# A helical minibinder against a Nocardia DUF732 protein

The binder covered a largely hydrophobic surface of a DUF732 domain-containing protein from Nocardia, formed mainly by helices and bordered by strands, loops and a few charged residues.

Target sequence: MLKTVVATAMAAVGITMGAGAANAFTPQDELKFFLMDHQDWSPDFKQDDVDSSRVICGILDHRVPGDKARLIAIDRRYPSIGVGHLGVTDTEVSVLIYCPQHLLSS

Starting binder, 74 residues in two helices: PSLEELEDEEESIESIIELLKNIRSFLKGQLSKSDDPNKRERIRRAIAVAEQLIAWFKAQLAKVKAAKAAVLAQ

Predicted complex (target, then binder):
């Protein structure tokens, strides 16, 4: 996944805090997992999934015009990993759930 | 904002609400097929999030409609 690889690489550079406590996933996280068909992923993969959504929101916080559309286009180019149930893309789901202030922005 | 921009925003918000209702229906379908208590609870929590988002966007829709009314009253 090109977009996920890019987001994962940015997270890796930022030094992950390997928290010792096993964190329960939030209801927001569960919504993402069921929409993206990730509900049966390992906890480590689920955490990476949530982290990538947080990175997407961070990218969009810079308010560079067209970034959201470019991220969506990447999801659609690789639909087996970037598009979930109901045709929602990973970027759209991430914005809807974690940073809805970016839904109507360009 | 112009009336046209407000109408576009209204249509976009209505589209988002319709998507969220479809998401809620999808999750209710998943719930009806699951018999694992842990999975059922995870699905119920996801449904609650979808319902919260519907409420939030309905509130935004009301604000857009009020803004349209104000423009039309000029």
């Amino acid at each position: 996944m090109l977009k996920t690889v890019v987001a994962t690489a940015m997270a890796a550079v930022g030094i992950t805090m390997g928290a010792g406590a096993a964190n329960a996933f939030t209801p927001q996280d569960e919504l993402k997992f069921f929409l993206m068909d990730h509900q049966d992923w390992s906890p480590d993969f689920k955490q990476d999934d949530v982290d990538s959504s947080r990175v997407i929101c961070g990218i969009l916080d810079h308010r560079v015009p067209g970034d959201k559309a470019r991220l969506i286009a990447i999801d659609r180019r690789y639909p087996s990993i970037g598009v979930g149930h109901l045709g929602v893309t990973d970027t759209e789901v991430s914005v809807l759930i974690y940073c809805p202030q970016h839904l109507l922005s360009s | 904002p112009s009336l046209e921009e407000l109408e576009d925003e209204e249509e976009s918000i209505e589209s988002i609400i319709e998507l969220l209702k479809n998401i809620r229906s999808f999750l209710k379908g998943q719930l009806s097929k699951s018999d694992d208590p842990n999975k059922r609870e995870r699905i119920r929590r996801a449904i609650a999030v979808a319902e919260q988002l519907i409420a939030w966007f309905k509130a935004q829709l009301a604000k857009v409609k009020a803004a349209k009314a104000a423009v039309l009253a000029q």

All structures and outcomes here came from computational prediction of the interface, not from measurement.

## Alanine 46 to leucine, alanine 50 to serine

In the binder's second helix, Ala46 lay against target Glu30 and Leu31, and Ala50 grazed that leucine. In this variant, predicted recognition of the target was far poorer than at the start. No reliable pose emerged. Leucine may have been too bulky for the alanine's space, although serine also brought polarity to a hydrophobic spot.

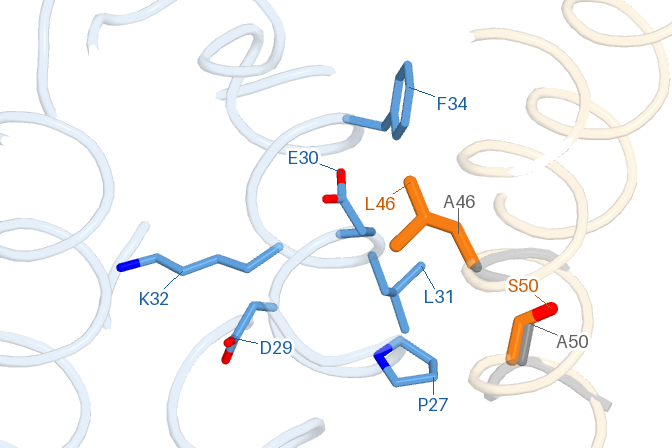
Alanine 46 to leucine and alanine 50 to serine on the earlier pose, with old side chains gray, new ones orange and target residues, including Glu30 and Leu31, blue. Each close-up shows one of several predicted models, with close polar atoms joined by dashes; the text goes by what most predictions agree on, which may be fewer bonds.

## Lysine 39 to arginine, glutamine 60 to asparagine

Binder Lys39 rested on target Phe34, while Gln60, further along the second helix, had no lasting contact. With both mutations applied, predicted binding was greatly enhanced, making this the best design so far. Arg39 kept the Phe34 contact and added a salt bridge to target Asp40, while Asn60 remained unengaged. Arginine's longer reach and broad charged group probably helped, though neither mutation was tested alone.

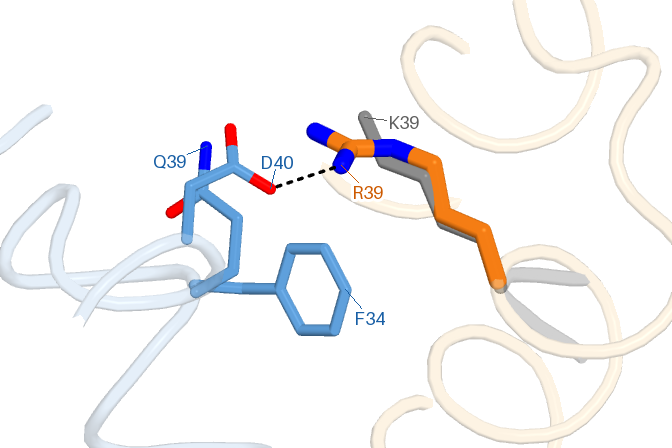
Lysine 39 to arginine, near target Phe34, Gln39 and Asp40.

## Phenylalanine 26 to asparagine, isoleucine 43 to tyrosine

Phe26, in the binder's first helix, touched target His85, and Ile43, in the second, touched target Phe34. After these mutations, modelled affinity was far lower than for the best design so far. The placement was uncertain, but asparagine gave up an aromatic surface and tyrosine may have crowded Phe34.

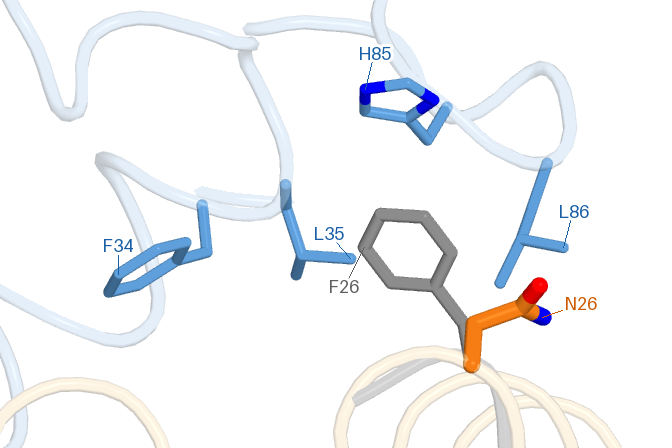
Phenylalanine 26 to asparagine on the earlier pose, near target His85 and Leu86.

## Leucine 27 to arginine, valine 49 to serine

Binder Leu27 met target Phe34, and binder Val49 covered target Pro27, Gln28 and Leu31. Scoring the pair predicted much poorer binding. No dependable complex was found. Putting a charge and a hydroxyl in place of two hydrophobic groups plausibly made the face harder to bury.

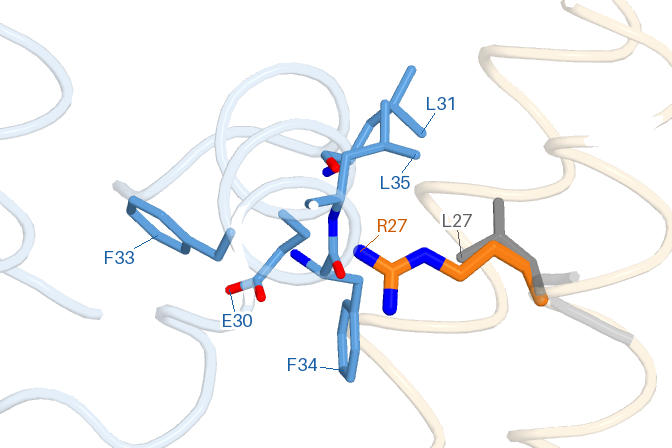
Leucine 27 to arginine on the earlier pose, near target Leu31, Phe34 and Leu35.

## Arginine 42 to threonine, alanine 46 to isoleucine

Binder Arg42 lay against target Glu30 and Phe34, forming a salt bridge to the glutamate and a hydrogen bond to the target's Gln39 backbone, despite the nearby positive charge of target Lys46. Binder Ala46 touched target Glu30 and Leu31. With both mutations in place, the binder was predicted to fall far below the best design so far. Its pose was unresolved. Threonine probably could not replace arginine's polar links, and isoleucine may have been too large.

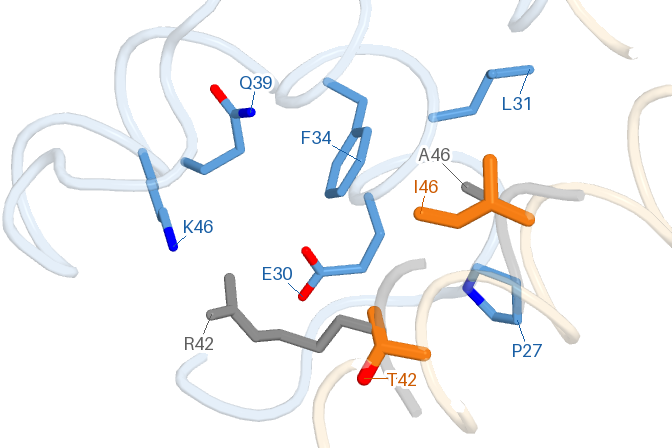
Arginine 42 to threonine and alanine 46 to isoleucine, near target Glu30, Leu31 and Phe34.

## Isoleucine 23 to leucine, phenylalanine 57 to leucine

Binder Ile23 contacted target Leu35 and Leu86, and binder Phe57 contacted target Leu103. The pair was worth a look because, although chemically mild, it severely impaired predicted binding. No trustworthy pose explained why. Both positions stayed hydrophobic, so shape or size presumably mattered at one or both.

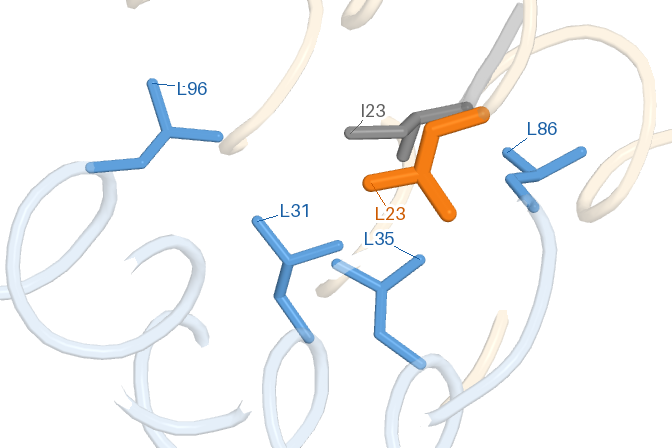
Isoleucine 23 to leucine on the earlier pose, near target Leu35 and Leu86.

## Asparagine 22 to tryptophan, isoleucine 43 to tryptophan

Binder Asn22 only brushed target Leu86, while binder Ile43 leaned on target Phe34. In the double tryptophan variant, computed recognition was far poorer. The binder could not be placed reliably, perhaps because the large rings disturbed the fit of its helices against the target.

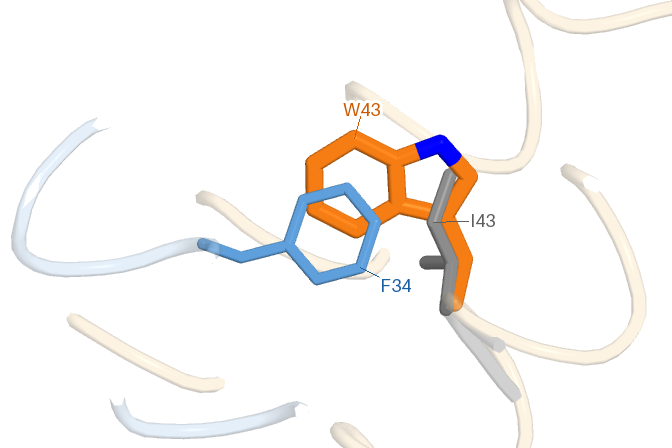
Isoleucine 43 to tryptophan on the earlier pose, beside target Phe34.

## Arginine 39 to tyrosine, arginine 42 to asparagine

Both binder arginines touched target Phe34, with Arg39 pairing with target Asp40 and Arg42 with target Glu30. With these mutations applied, binding was expected to be greatly reduced. Tyr39 and Asn42 still reached Phe34, and Asn42 touched Glu30, but both salt bridges vanished. So did the hydrogen bond to the target's Gln39 backbone and binder Ala46's contact with Glu30. Packing alone seemed insufficient at this acidic edge.

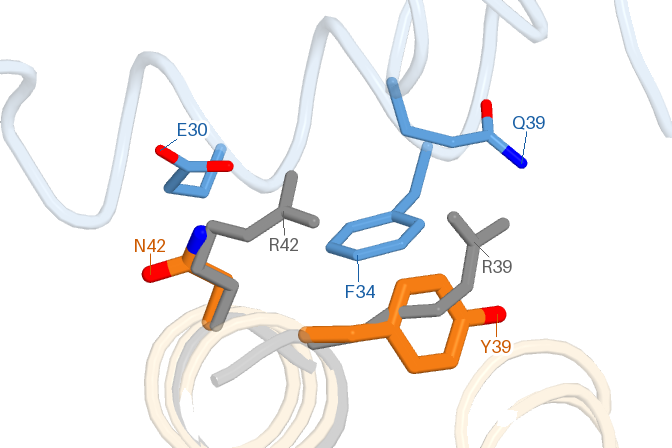
Arginine 39 to tyrosine and arginine 42 to asparagine, with the old binder on the new pose, near target Glu30, Phe34 and Gln39.

## Isoleucine 16 to valine, leucine 53 to valine

Binder Ile16 rested on target Leu103, and binder Leu53 lightly touched target Leu31 and Leu96. After both were shortened, predicted affinity was much lower. The complex was poorly defined. Valines may have left gaps, and their branching near the backbone suits a helix less well than leucine's shape does.

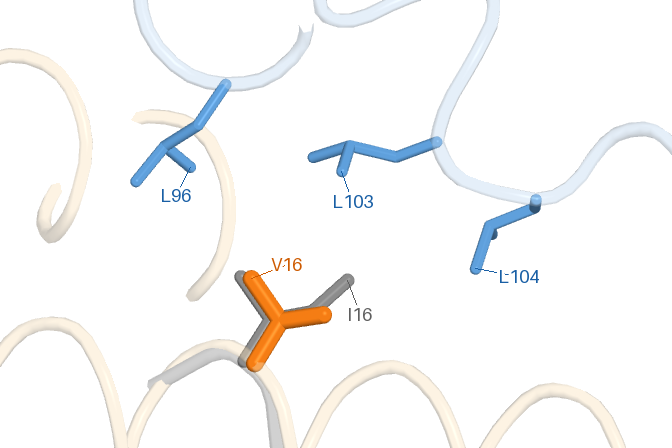
Isoleucine 16 to valine on the earlier pose, near target Leu96, Leu103 and Leu104.

## Arginine 39 to valine, valine 49 to glycine

Binder Arg39 engaged target Phe34 and Asp40, while binder Val49 sat against target Pro27, Gln28 and Leu31. Scoring this variant pointed to far poorer predicted binding, with no credible pose. Valine could not supply a salt bridge, and glycine probably cost both packing and helix stability.

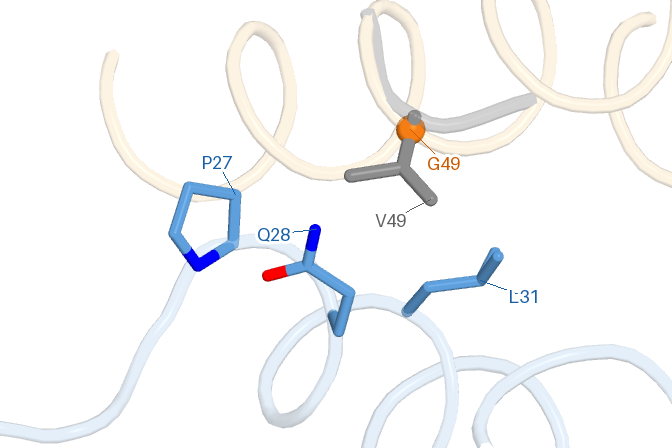
Valine 49 to glycine on the earlier pose, near target Pro27, Gln28 and Leu31.

## Leucine 27 to phenylalanine, arginine 45 to threonine

Binder Leu27 touched target Phe34. Binder Arg45 lay along target Pro27 and hydrogen-bonded to the backbone of target Phe25. With these mutations in place, the modelled binder badly underperformed the best design so far. Its position was uncertain, but threonine was probably too short for that hydrogen bond, and phenylalanine may have fitted poorly beside Phe34.

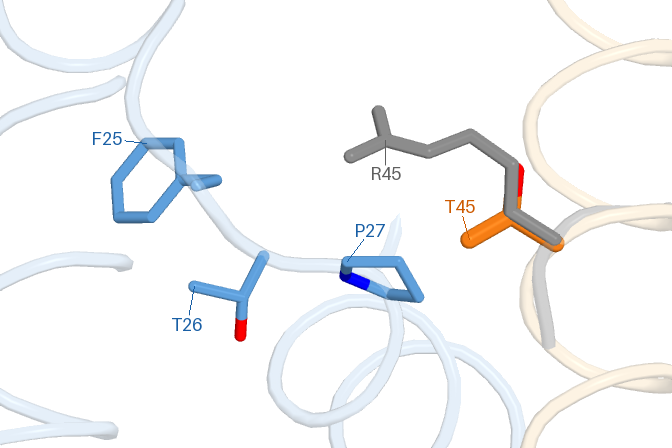
Arginine 45 to threonine on the earlier pose, near target Phe25, Thr26 and Pro27.

## Isoleucine 23 to tryptophan, leucine 27 to glutamine

A turn apart on the binder's first helix, Ile23 met target Leu35 and Leu86, and Leu27 met target Phe34. This pair merited attention because it sharply weakened predicted binding. No reliable contacts could be read. Excess bulk at one position and new polarity at the other were both plausible causes.

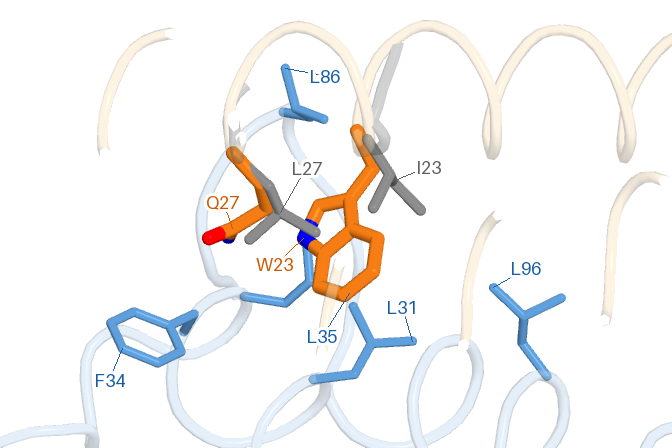
Isoleucine 23 to tryptophan and leucine 27 to glutamine on the earlier pose, near target Phe34, Leu35 and Leu86.

## Isoleucine 16 to valine, phenylalanine 57 to tyrosine

Binder Ile16 and Phe57 converged on target Leu103 from different helices. In this variant, predicted recognition was far poorer. Both replacements still touched Leu103, so the contacts did not explain the drop. Looser packing or a partly buried tyrosine hydroxyl might have contributed.

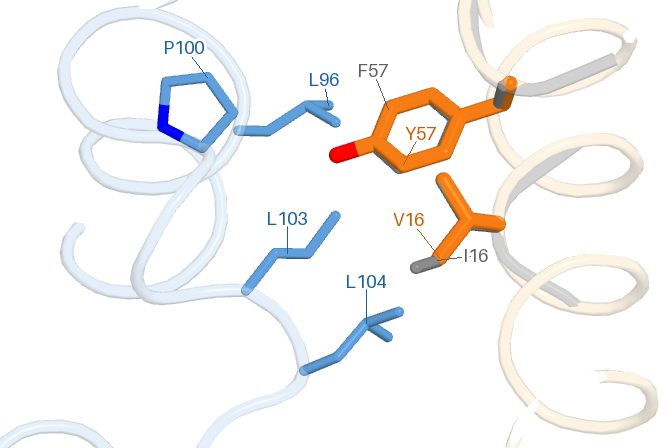
Isoleucine 16 to valine and phenylalanine 57 to tyrosine, with the old binder on the new pose, near target Pro100 and Leu103.

## Isoleucine 43 to tryptophan, arginine 45 to glutamine

Binder Ile43 contacted target Phe34, and binder Arg45 engaged the target's Pro27 and Phe25 backbone. With both mutations applied, computed binding was greatly reduced. Trp43 and Gln45 kept the packing contacts, but the Phe25 hydrogen bond disappeared and the binder shifted. Its Arg39 lost target Phe34 and Asp40, and its Arg42 lost the hydrogen bond to target Gln39. Tryptophan may have wedged this end of the helix away.

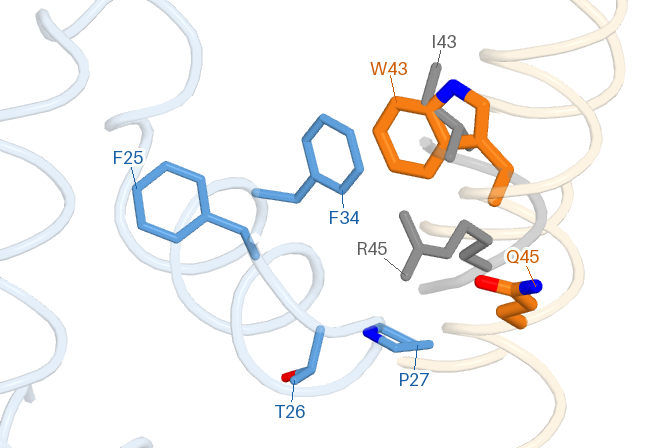
Isoleucine 43 to tryptophan and arginine 45 to glutamine, near target Phe25, Pro27 and Phe34.

## Arginine 39 to histidine, alanine 46 to valine

Binder Arg39 reached target Phe34 and Asp40, and binder Ala46 sat against target Glu30 and Leu31. After these mutations, expected affinity was far lower, and no clear pose emerged. Histidine, shorter and mostly neutral, was unlikely to keep the salt bridge. Valine again suggested limited room at binder position 46, though that mutation was not isolated.

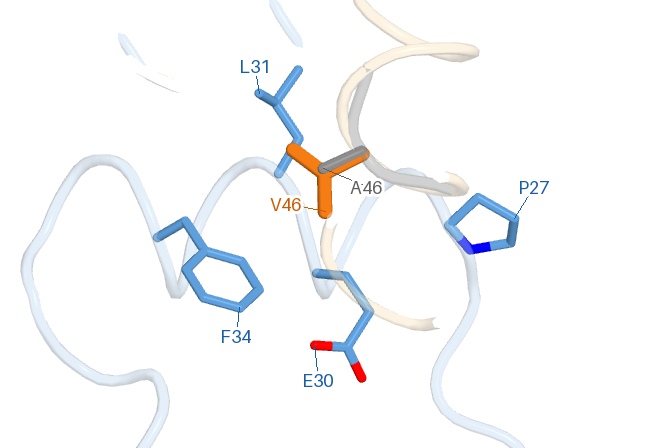
Alanine 46 to valine on the earlier pose, near target Glu30 and Leu31.

## Glutamine 30 to leucine, valine 49 to alanine

Gln30, in the binder's first helix, had no consistent contact, while binder Val49 touched target Pro27, Gln28 and Leu31. Scoring the pair predicted better binding, and it became the best design so far.

Leu30 joined the residues around target Phe34, and Ala49 kept Pro27 and Leu31 but not Gln28. Binder Glu9 gained packing and hydrogen bonds with target Ser105, while binder Arg39 left Phe34 and Arg42 lost its salt bridge to target Glu30. Hydrophobic cover for Phe34 and a helix-favoring alanine may have outweighed those losses, but their contributions could not be separated.

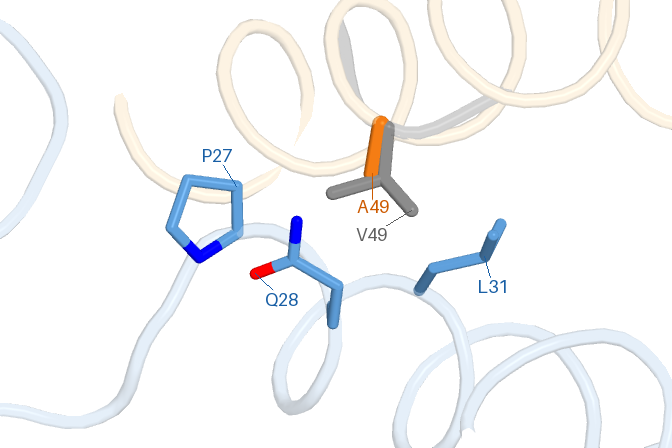
Valine 49 to alanine, with the old binder on the new pose, near target Pro27, Gln28 and Leu31.

## Asparagine 22 to glutamine, leucine 27 to phenylalanine

Binder Asn22 skimmed target Leu86, and binder Leu27 lay against target Phe34. With these mutations in place, the binder was predicted to trail the best design so far by a wide margin. It had no dependable pose. Phenylalanine at binder position 27 had now fared badly with two different partners, suggesting that its rigid ring did not suit the site.

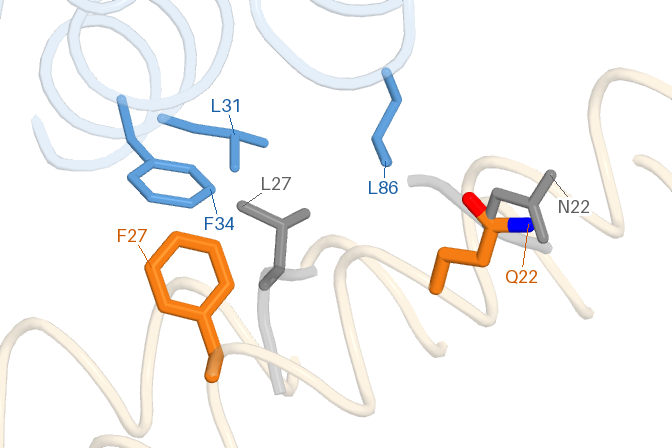
Asparagine 22 to glutamine and leucine 27 to phenylalanine, near target Leu31, Phe34 and Leu86.

## The final design

The overall best design carried lysine 39 to arginine, glutamine 60 to asparagine, glutamine 30 to leucine and valine 49 to alanine. It was predicted to bind far better than the start, with a confidently modelled interface.

Final sequence: PSLEELEDEEESIESIIELLKNIRSFLKGLLSKSDDPNRRERIRRAIAAAEQLIAWFKANLAKVKAAKAAVLAQ

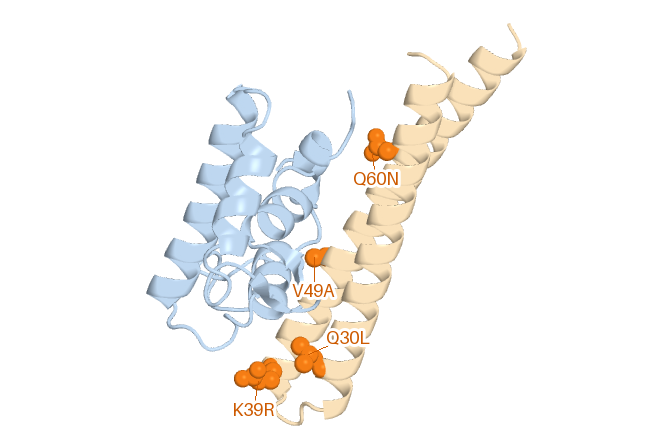
The whole final complex, with the target pale blue, the binder pale orange and side chains that differ from the start as orange spheres.

## What the target wants from a binder

The predictions favored medium-sized aliphatic side chains around target Phe34, supplied by binder Leu27, Leu30 and Ile43. Nearby, they favored long, positive ones: binder Arg39 paired with target Asp40, while Arg42 and Arg45 hydrogen-bonded to the target's backbone. Against target Leu31 they favored small residues, with alanine at binder positions 46, 49 and 50.

The remaining interface was mainly hydrophobic. Binder Ile23 and Phe26 covered target Leu35, His85 and Leu86. Binder Ile13, Ile16, Leu20, Leu53, Trp56 and Phe57 covered the target patch running from Leu96 to Leu104. Binder Glu9 and Gln52 added hydrogen bonds to target Ser105 and Gln28, respectively.

Because mutations came in pairs, lessons about single positions remained inferences. The predictions most consistently disfavored variants that enlarged binder Ala46, put an aromatic ring at position 43, replaced Leu27 with an aromatic or polar residue, or removed Arg39, Arg42 or Arg45. Even conservative pairs involving binder Ile16, Ile23 or Phe57 fared badly, so the predictions favored preserving the shape of the hydrophobic face as well as its chemistry.